Scientist: The target is serine 3-dehydrogenase from Bacteroidota, possibly a single domain of it: MKKAIIVGTTSGIGKGLAELLVEKQYQVGITGRRTERLEALTAQKPDFYISRTFDVTDTKETSDKLDALTAELGGLDLLIICSGTGDENNGLEFAVTISRQ

The starting nanobody, numbered straight along its chain, is: QVQLVESGGGLVQTGGSLRLSCAASGRVDDLALMGWFRQAPGKEREFVSSITQSGSYTFYANSVKGRFTISRDNAKNTVYLQMNSLKAEDTAVYYCAAAEYFSRDRDSEDFYNYWGQGTQVTVSS

Co-folded model of the target and the binder:
Amino acid sequence: MKKAIIVGTTSGIGKGLAELLVEKQYQVGITGRRTERLEALTAQKPDFYISRTFDVTDTKETSDKLDALTAELGGLDLLIICSGTGDENNGLEFAVTISRQ
Amino acid sequence: QVQLVESGGGLVQTGGSLRLSCAASGRVDDLALMGWFRQAPGKEREFVSSITQSGSYTFYANSVKGRFTISRDNAKNTVYLQMNSLKAEDTAVYYCAAAEYFSRDRDSEDFYNYWGQGTQVTVSS
């Protein structure tokens, strides 16, 4: 099963991508600032989601937290970083390169 | 860094009630899940109950459903376990535990990152 992480500050875009990846049989780590929304997704499909609320604006800890989530998932094929303004172009290509390995 | 401190354990008669508390301190905003495990003498530590960070979702082992209620007070960063209709089989050390993530693995002790020292609950006739 392929593994993805979505780091986002907007739940609309992040939610849509998470649901699409689950339809494609990814296990998805979901993160962001909207705790109840992350919990609802995880509770609805607990075999596909692992969630944690965290604030990505703390760059010192962001890398450590992503490494820990990757270990919890058991690997990482795709990393998507969603901006709070809905700019989907800002974080996609980096994660896809890691996945091909 | 997170510290968990349990309280409220003790000796209670069969059929009685007890309320455990677990106060969390440190980086509590990083905790996605808090809950309780217990270990009876000579047995493996087993899942009892857990509650999500917002309090919106609760989970129980089948052996305690209908008798135990988990809740939390986020202003105090404290989780409670109300234990009613206690039985001899509930005798154990109860451990508060917390995890940085919420997932299907919420019943597995290996999923939890932080642990309290435990509080003894003894149910006697």

Colleague: All the structures and binding effects we discuss are computed, not measured.

Scientist: The first variant has asparagine in place of Asp30 and serine in place of Phe111. In CDR1, Asp30 forms salt bridges with the target's Arg52 and Lys65, while Phe111 in CDR3 grazes its Ile50 and Glu72. What happens?

Colleague: It ranks about level with the start, which remains the incumbent. Asn30 hydrogen-bonds to the target's Arg52, perhaps offsetting the lost bridges, and Ser111 makes no lasting contact.

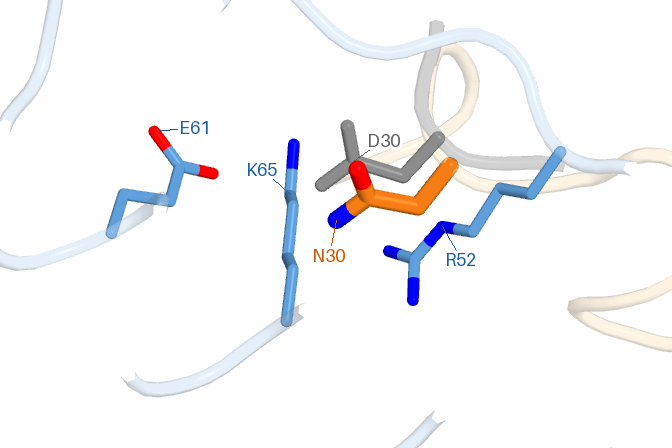
Asparagine in place of Asp30 near the target's Arg52, Glu61 and Lys65, with the old side chain gray, the new orange and target residues blue. These views use one predicted model apiece and draw its polar contacts as dashes; some don't hold up in repeat predictions, and the text doesn't count them.

Scientist: What about aspartate in place of CDR1's Ala32, which only brushes the target's Ser51?

Colleague: It scores below the incumbent. Asp32 meets the target's Arg52 and hydrogen-bonds to its Thr53, but Asp30 loses its bridge to Arg52, and the binder's Gln53 and Tyr101 lose hydrogen bonds. Those losses may outweigh the gain.

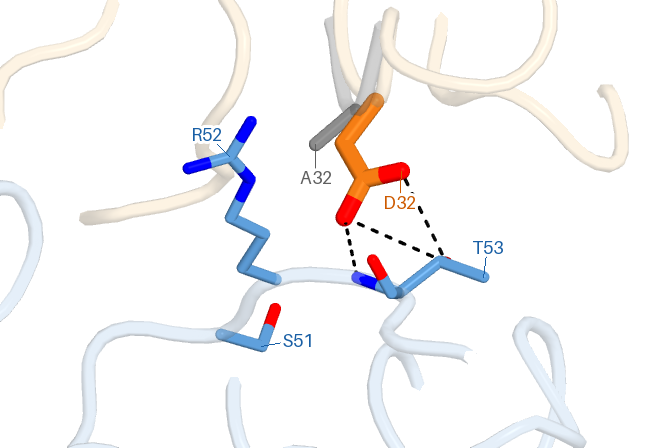
Aspartate in place of Ala32, with the target's Ser51, Arg52 and Thr53.

Scientist: Next, in CDR3, methionine in place of Tyr101 and asparagine in place of Asp105. Tyr101 lies against the target's Ile50, Arg52, Leu69 and Glu72, hydrogen-bonding to Arg52 and the Leu69 backbone. Asp105 has no regular partner.

Colleague: Predicted binding is stronger, making this the incumbent. Met101 gives up the hydrogen bonds but keeps those neighbors and adds the target's Ala68, while Asn105 hydrogen-bonds to its Glu72. A flexible, nonpolar chain may suit that patch, and an amide may suit the nearby acid, though their contributions can't be separated here.

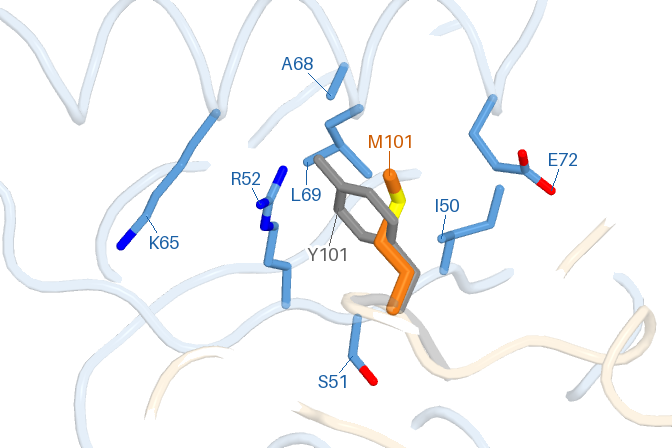
Methionine in place of Tyr101, with the target's Ile50, Arg52, Ala68, Leu69 and Glu72.

Scientist: And tryptophan in place of that Met101, with alanine in place of Arg27? This CDR1 arginine pairs with the target's Glu61 but sits near its like-charged Lys65.

Colleague: That ranks worse. Ala27 loses touch with the target. Trp101 keeps methionine's contacts and adds the target's Ser51, yet Asn105 and the binder's Gln53 lose hydrogen bonds. The bulky ring may shift the loops.

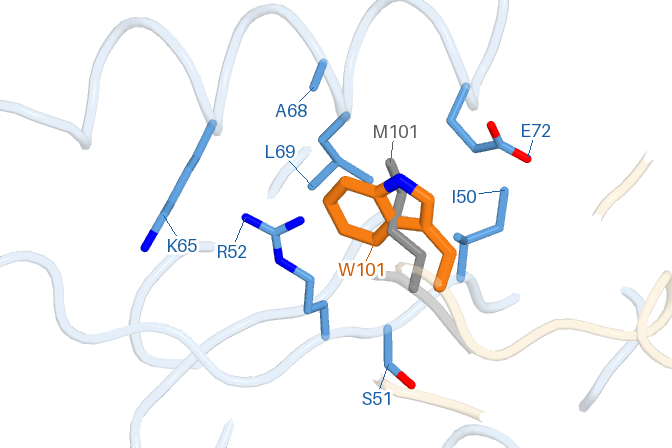
Tryptophan in place of Met101, with the target's Ile50, Ser51, Arg52, Leu69 and Glu72.

Scientist: Now aspartate in place of Ala32 again, with serine in place of CDR3's Asp110. Neither old residue holds a contact in the incumbent.

Colleague: The pair is predicted to boost binding, and both are carried forward. Asp32 hydrogen-bonds to the backbone and side chain of the target's Thr53, while Ser110 stays clear. Since aspartate alone did worse earlier, the difference may come from the altered CDR3, the removed charge at 110, or both.

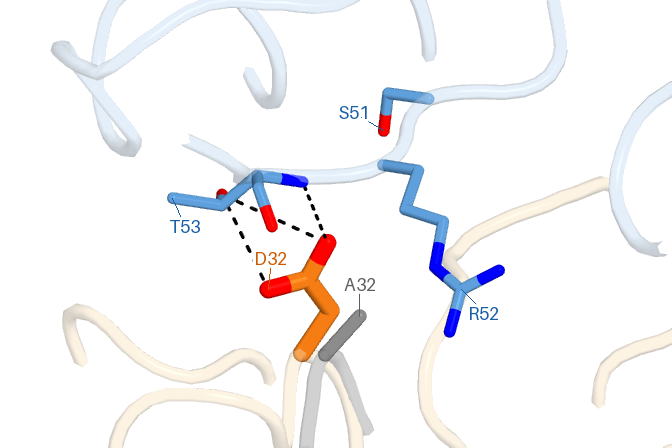
Aspartate in place of Ala32, beside the target's Ser51, Arg52 and Thr53.

Scientist: Take asparagine in place of Ser56 and tryptophan in place of Phe102. Ser56 in CDR2 skims the target's Glu36 and Glu39. Phe102 in CDR3 rests on its Glu39 and Thr42 and shares a backbone hydrogen bond with its Ser51.

Colleague: This scores far below the incumbent. Asn56 remains marginal. Trp102 keeps phenylalanine's contacts and reaches the target's Ala43, but the binder's Arg104 slips off target Pro46. The larger ring may displace CDR3, though the contacts hardly explain so large a drop.

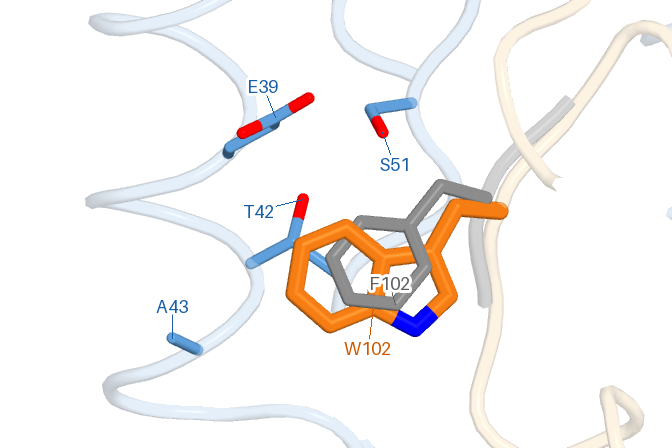
Tryptophan in place of Phe102, with the target's Glu39, Thr42, Ala43 and Ser51.

Scientist: What of histidine in place of Tyr57 and tyrosine in place of Arg104? Tyr57 in CDR2 covers the target's helical Glu39, Ala40 and Ala43. Arg104 in CDR3 lies along its loop at Pro46 and Asp47, salt-bridging the latter.

Colleague: Predicted binding is much weaker, and the nanobody can't be placed reliably. Less coverage of the helix or the missing positive charge could be responsible.

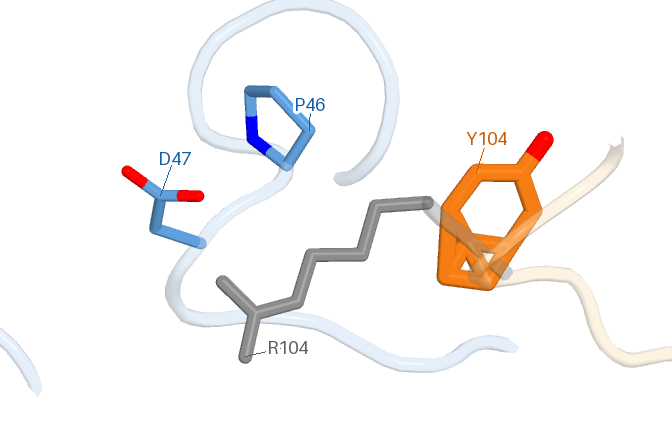
Tyrosine in place of Arg104, laid onto the incumbent's pose near the target's Pro46 and Asp47.

Scientist: Suppose we combine alanine in place of Arg27, the partner of the target's Glu61, with asparagine in place of the peripheral Ser56.

Colleague: The ranking hardly moves, so the incumbent stays. Ala27 makes no contact and Asn56 remains at the edge. Losing the bridge may be balanced by relieving repulsion from the target's Lys65. This points to the tryptophans as the likely trouble in the earlier pairs.

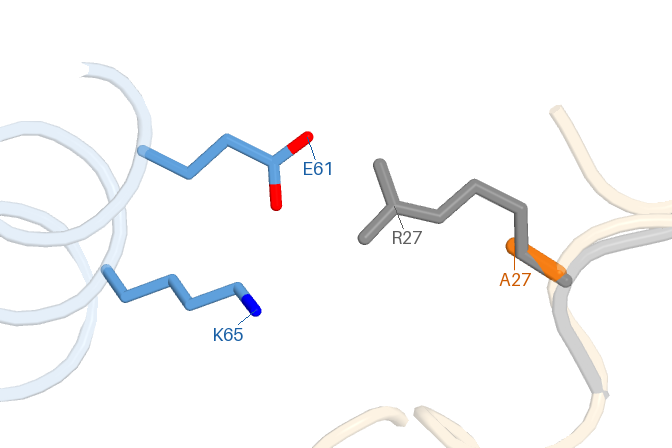
Alanine in place of Arg27, with the target's Glu61 and Lys65.

Scientist: How about arginine in place of the binder's Gln53? It sits in CDR2, against the target's Thr35, with a backbone hydrogen bond to its Glu39.

Colleague: It scores above the incumbent and takes over. Arg53 preserves both contacts and also reaches the target's Thr53. No salt bridge appears, so the longer reach is a plausible reason.

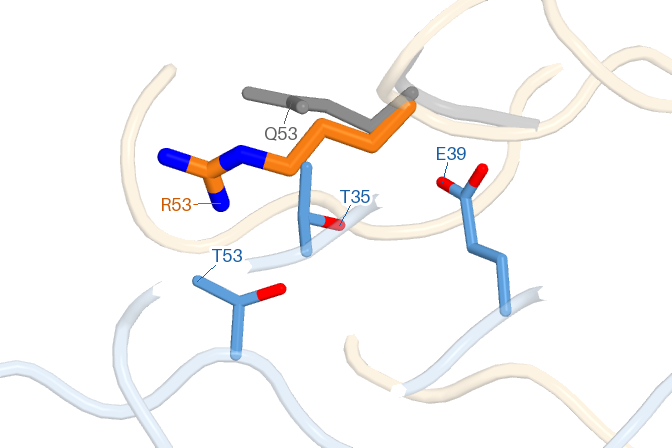
Arginine in place of Gln53, with the target's Thr35, Glu39 and Thr53.

Scientist: Next, lysine in place of the binder's Thr52 and isoleucine in place of Arg104. That CDR2 threonine hydrogen-bonds to the target's Glu39, and Arg104 bridges to its Asp47.

Colleague: It ranks far worse, with no dependable binding geometry. Lysine may be too long for threonine's spot, and isoleucine cannot pair with an acid. Either could be the cause.

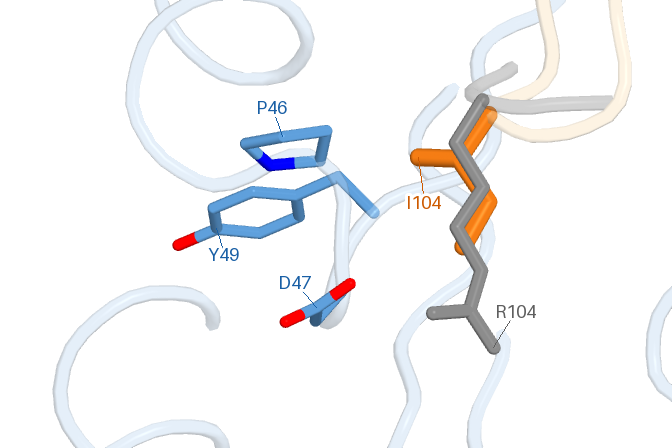
Isoleucine in place of Arg104, laid onto the incumbent's pose near the target's Pro46, Asp47 and Tyr49.

Scientist: And proline in place of Phe102, whose ring meets the target's Glu39 and Thr42 while its backbone bonds to Ser51?

Colleague: That is predicted to diminish binding greatly, and the complex's arrangement becomes uncertain. Proline lacks both the aromatic ring and a backbone NH, so it probably disrupts the pairing with the target's strand too.

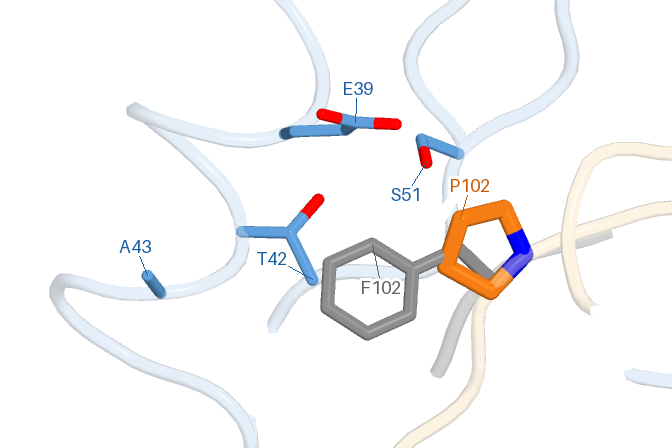
Proline in place of Phe102, with the target's Glu39, Thr42, Ala43 and Ser51.

Scientist: What about threonine in place of the same Phe102?

Colleague: It ranks worse, though less drastically. Thr102 retains the backbone bond to the target's Ser51 but loses its Glu39 and Thr42, suggesting that the ring contributes in its own right.

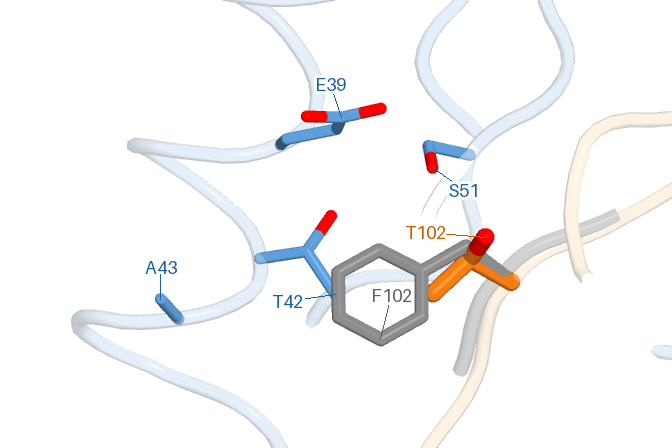
Threonine in place of Phe102, with the target's Glu39, Thr42, Ala43 and Ser51.

Scientist: Consider lysine in place of both Arg53, which touches the target's Thr35, Glu39 and Thr53, and Arg104, which touches its Pro46 and Asp47.

Colleague: Predicted binding is about the same, and the arginines stay. Lys104 keeps the salt bridge. Lys53 loses the target's Thr53, so a long, positive side chain may matter more there than that particular contact.

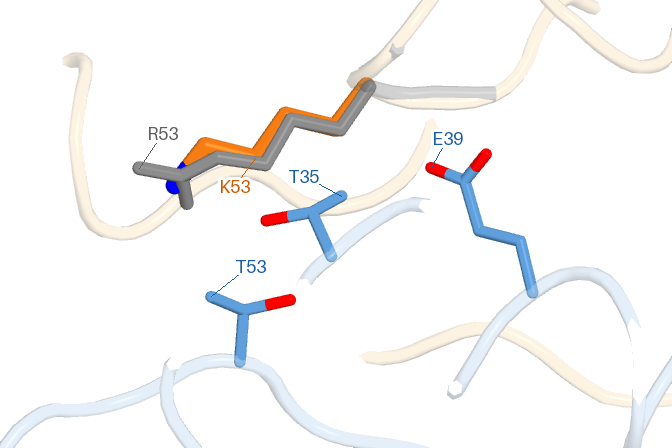
Lysine in place of Arg53, with the target's Thr35, Glu39 and Thr53.

Scientist: Then lysine in place of CDR3's Glu100, which leans on the target's Arg52 and forms a salt bridge with it?

Colleague: It scores level with the incumbent and isn't kept. Lys100 still lies against that arginine despite the like charge. The binder's Asp30 regains its own bridge to Arg52 and moves away from the target's Glu61, which may compensate.

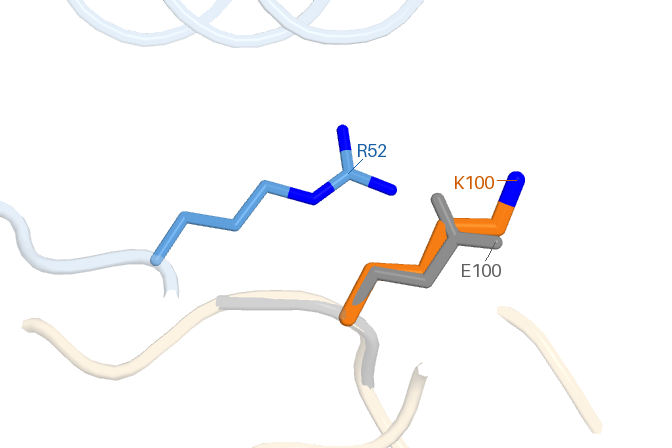
Lysine in place of Glu100, beside the target's Arg52.

Scientist: Now tyrosine in place of Asp32 and threonine in place of Ser56. Asp32 contacts the target's Arg52 and hydrogen-bonds to its Thr53, while Ser56 is marginal.

Colleague: The variant scores far below the incumbent. Tyr32 bonds to the backbone of the target's Thr35 and touches its Glu39, Ser51 and Arg52, but loses its Thr53. The binder's Arg104 also fits less closely against target Asp47. With Thr56 still peripheral, tyrosine's bulk is the likelier cause.

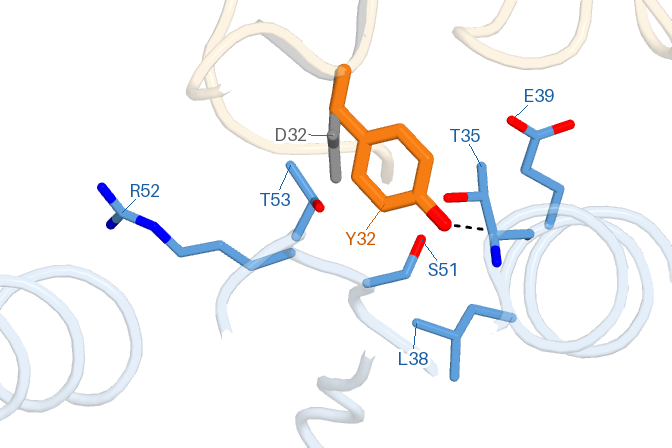
Tyrosine in place of Asp32, with the target's Thr35, Glu39, Ser51, Arg52 and Thr53.

Scientist: What about glycine in place of that lightly engaged Ser56, with tyrosine in place of Met101, which spans the target's Ile50, Arg52, Ala68, Leu69 and Glu72?

Colleague: Predicted binding is weaker. Tyr101 misses the target's Ala68 and Glu72, and Asn105 loses its hydrogen bond. That fits a preference for methionine, although Gly56, which just grazes the target's Glu39, could also loosen CDR2.

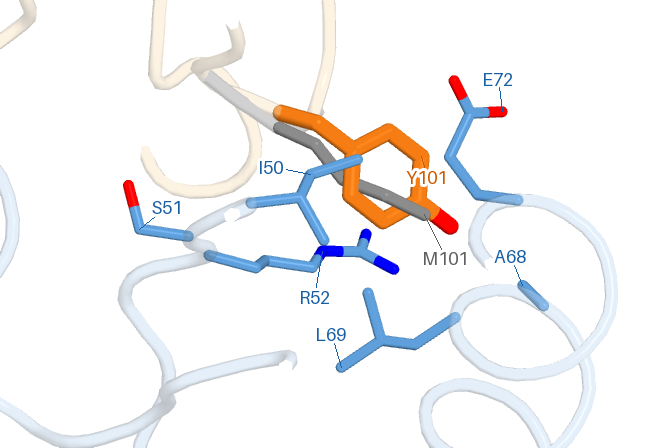
Tyrosine in place of Met101, with the target's Ile50, Arg52, Ala68, Leu69 and Glu72.

Scientist: Take leucine in place of Asp30 and tyrosine in place of Ser54. Asp30 bridges to the target's Lys65, close to its Glu61. Ser54 in CDR2 touches its Glu36 and bonds to Glu39 through both backbone and side chain.

Colleague: Together they are predicted to diminish binding. Leu30 scarcely reaches the target's Lys65. Tyr54 gains a hydrogen bond to its Glu36 but keeps only the backbone bond to Glu39. Either lost polar contact might explain the drop.

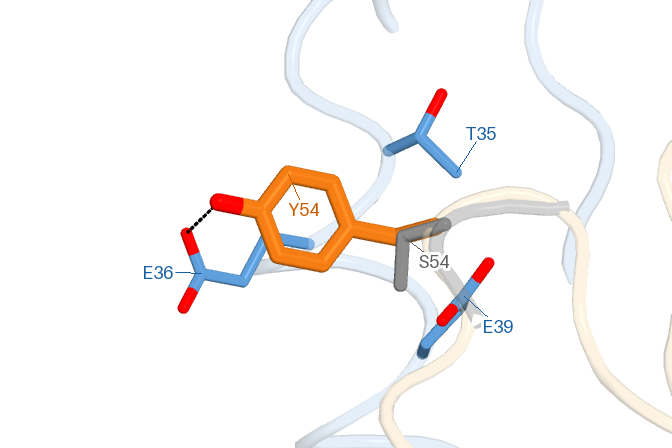
Tyrosine in place of Ser54, with the target's Thr35, Glu36 and Glu39.

Scientist: And leucine in place of Glu100, partner of the target's Arg52, with aspartate in place of Asn105, which hydrogen-bonds to its Glu72?

Colleague: It ranks about the same, so neither is adopted. Leu100 still rests on the target's Arg52, and Asp105 faces a like charge in Glu72. Neither lost bond appears essential, hinting that Met101 mattered more than Asn105 earlier.

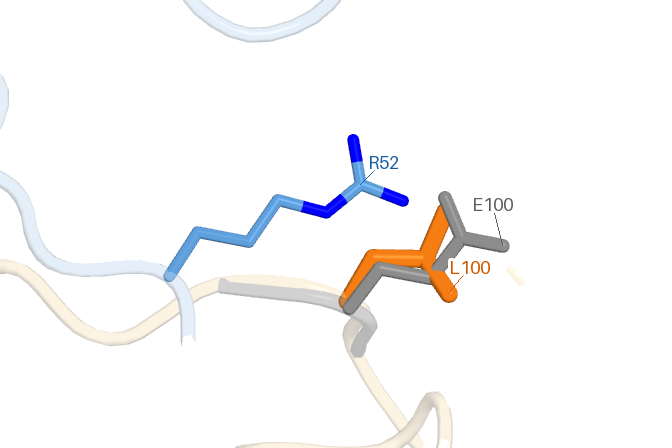
Leucine in place of Glu100, beside the target's Arg52.

Scientist: What does asparagine in place of Ser56 do alone, at the fringe of the target's Glu36 and Glu39?

Colleague: Predicted binding is essentially unchanged, and serine stays. Asn56 makes the same glancing contacts, which again implicates Trp102 in their joint decline.

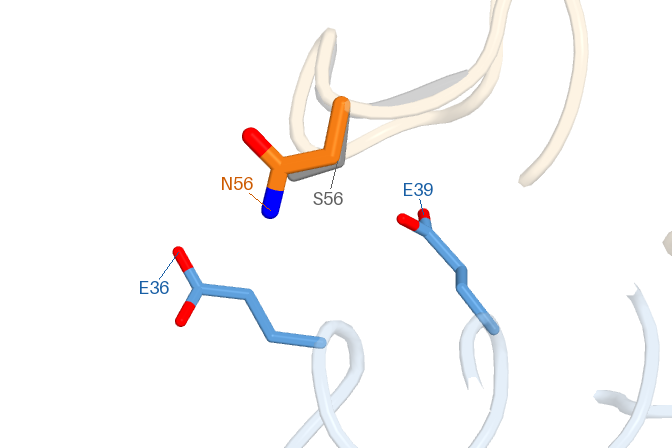
Asparagine in place of Ser56, with the target's Glu36 and Glu39.

Scientist: Which design comes out best?

Colleague: The incumbent with Asp32, Arg53, Met101, Asn105 and Ser110. It ranks far better than the start, with a confidently predicted interface: QVQLVESGGGLVQTGGSLRLSCAASGRVDDLDLMGWFRQAPGKEREFVSSITRSGSYTFYANSVKGRFTISRDNAKNTVYLQMNSLKAEDTAVYYCAAAEMFSRNRDSESFYNYWGQGTQVTVSS

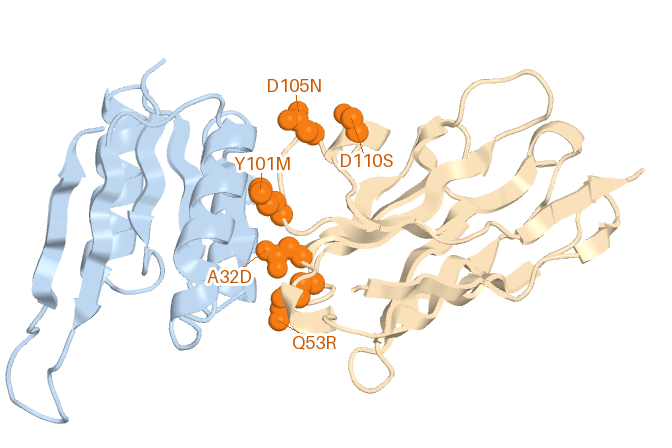
The final complex, target pale blue and binder pale orange, with side chains that differ from the start as orange spheres.

Scientist: So what does this target want from a binder?

Colleague: In CDR3, the predictions favor flexible, nonpolar methionine at 101, against the target's Ile50, Ala68 and Leu69, and phenylalanine at 102, its backbone paired with target Ser51. Arginine or lysine at 104 suits the target's Asp47.

In CDR2, they favor a long, positive side chain at 53. The small hydroxyl residues at 52 and 54 and Tyr57 surround the target's Glu39 and look worth keeping, though none was changed alone. In CDR1, Asp32 engages the target's Thr53, but is favored only alongside the CDR3 replacements.

The salt bridges from binder positions 27 and 100 appear dispensable, and 56 accepts asparagine. The predictions argue against proline or threonine at 102 and, from paired replacements, against tryptophan at 101 or 102, tyrosine at 32 or 101, and removing the charge at 104.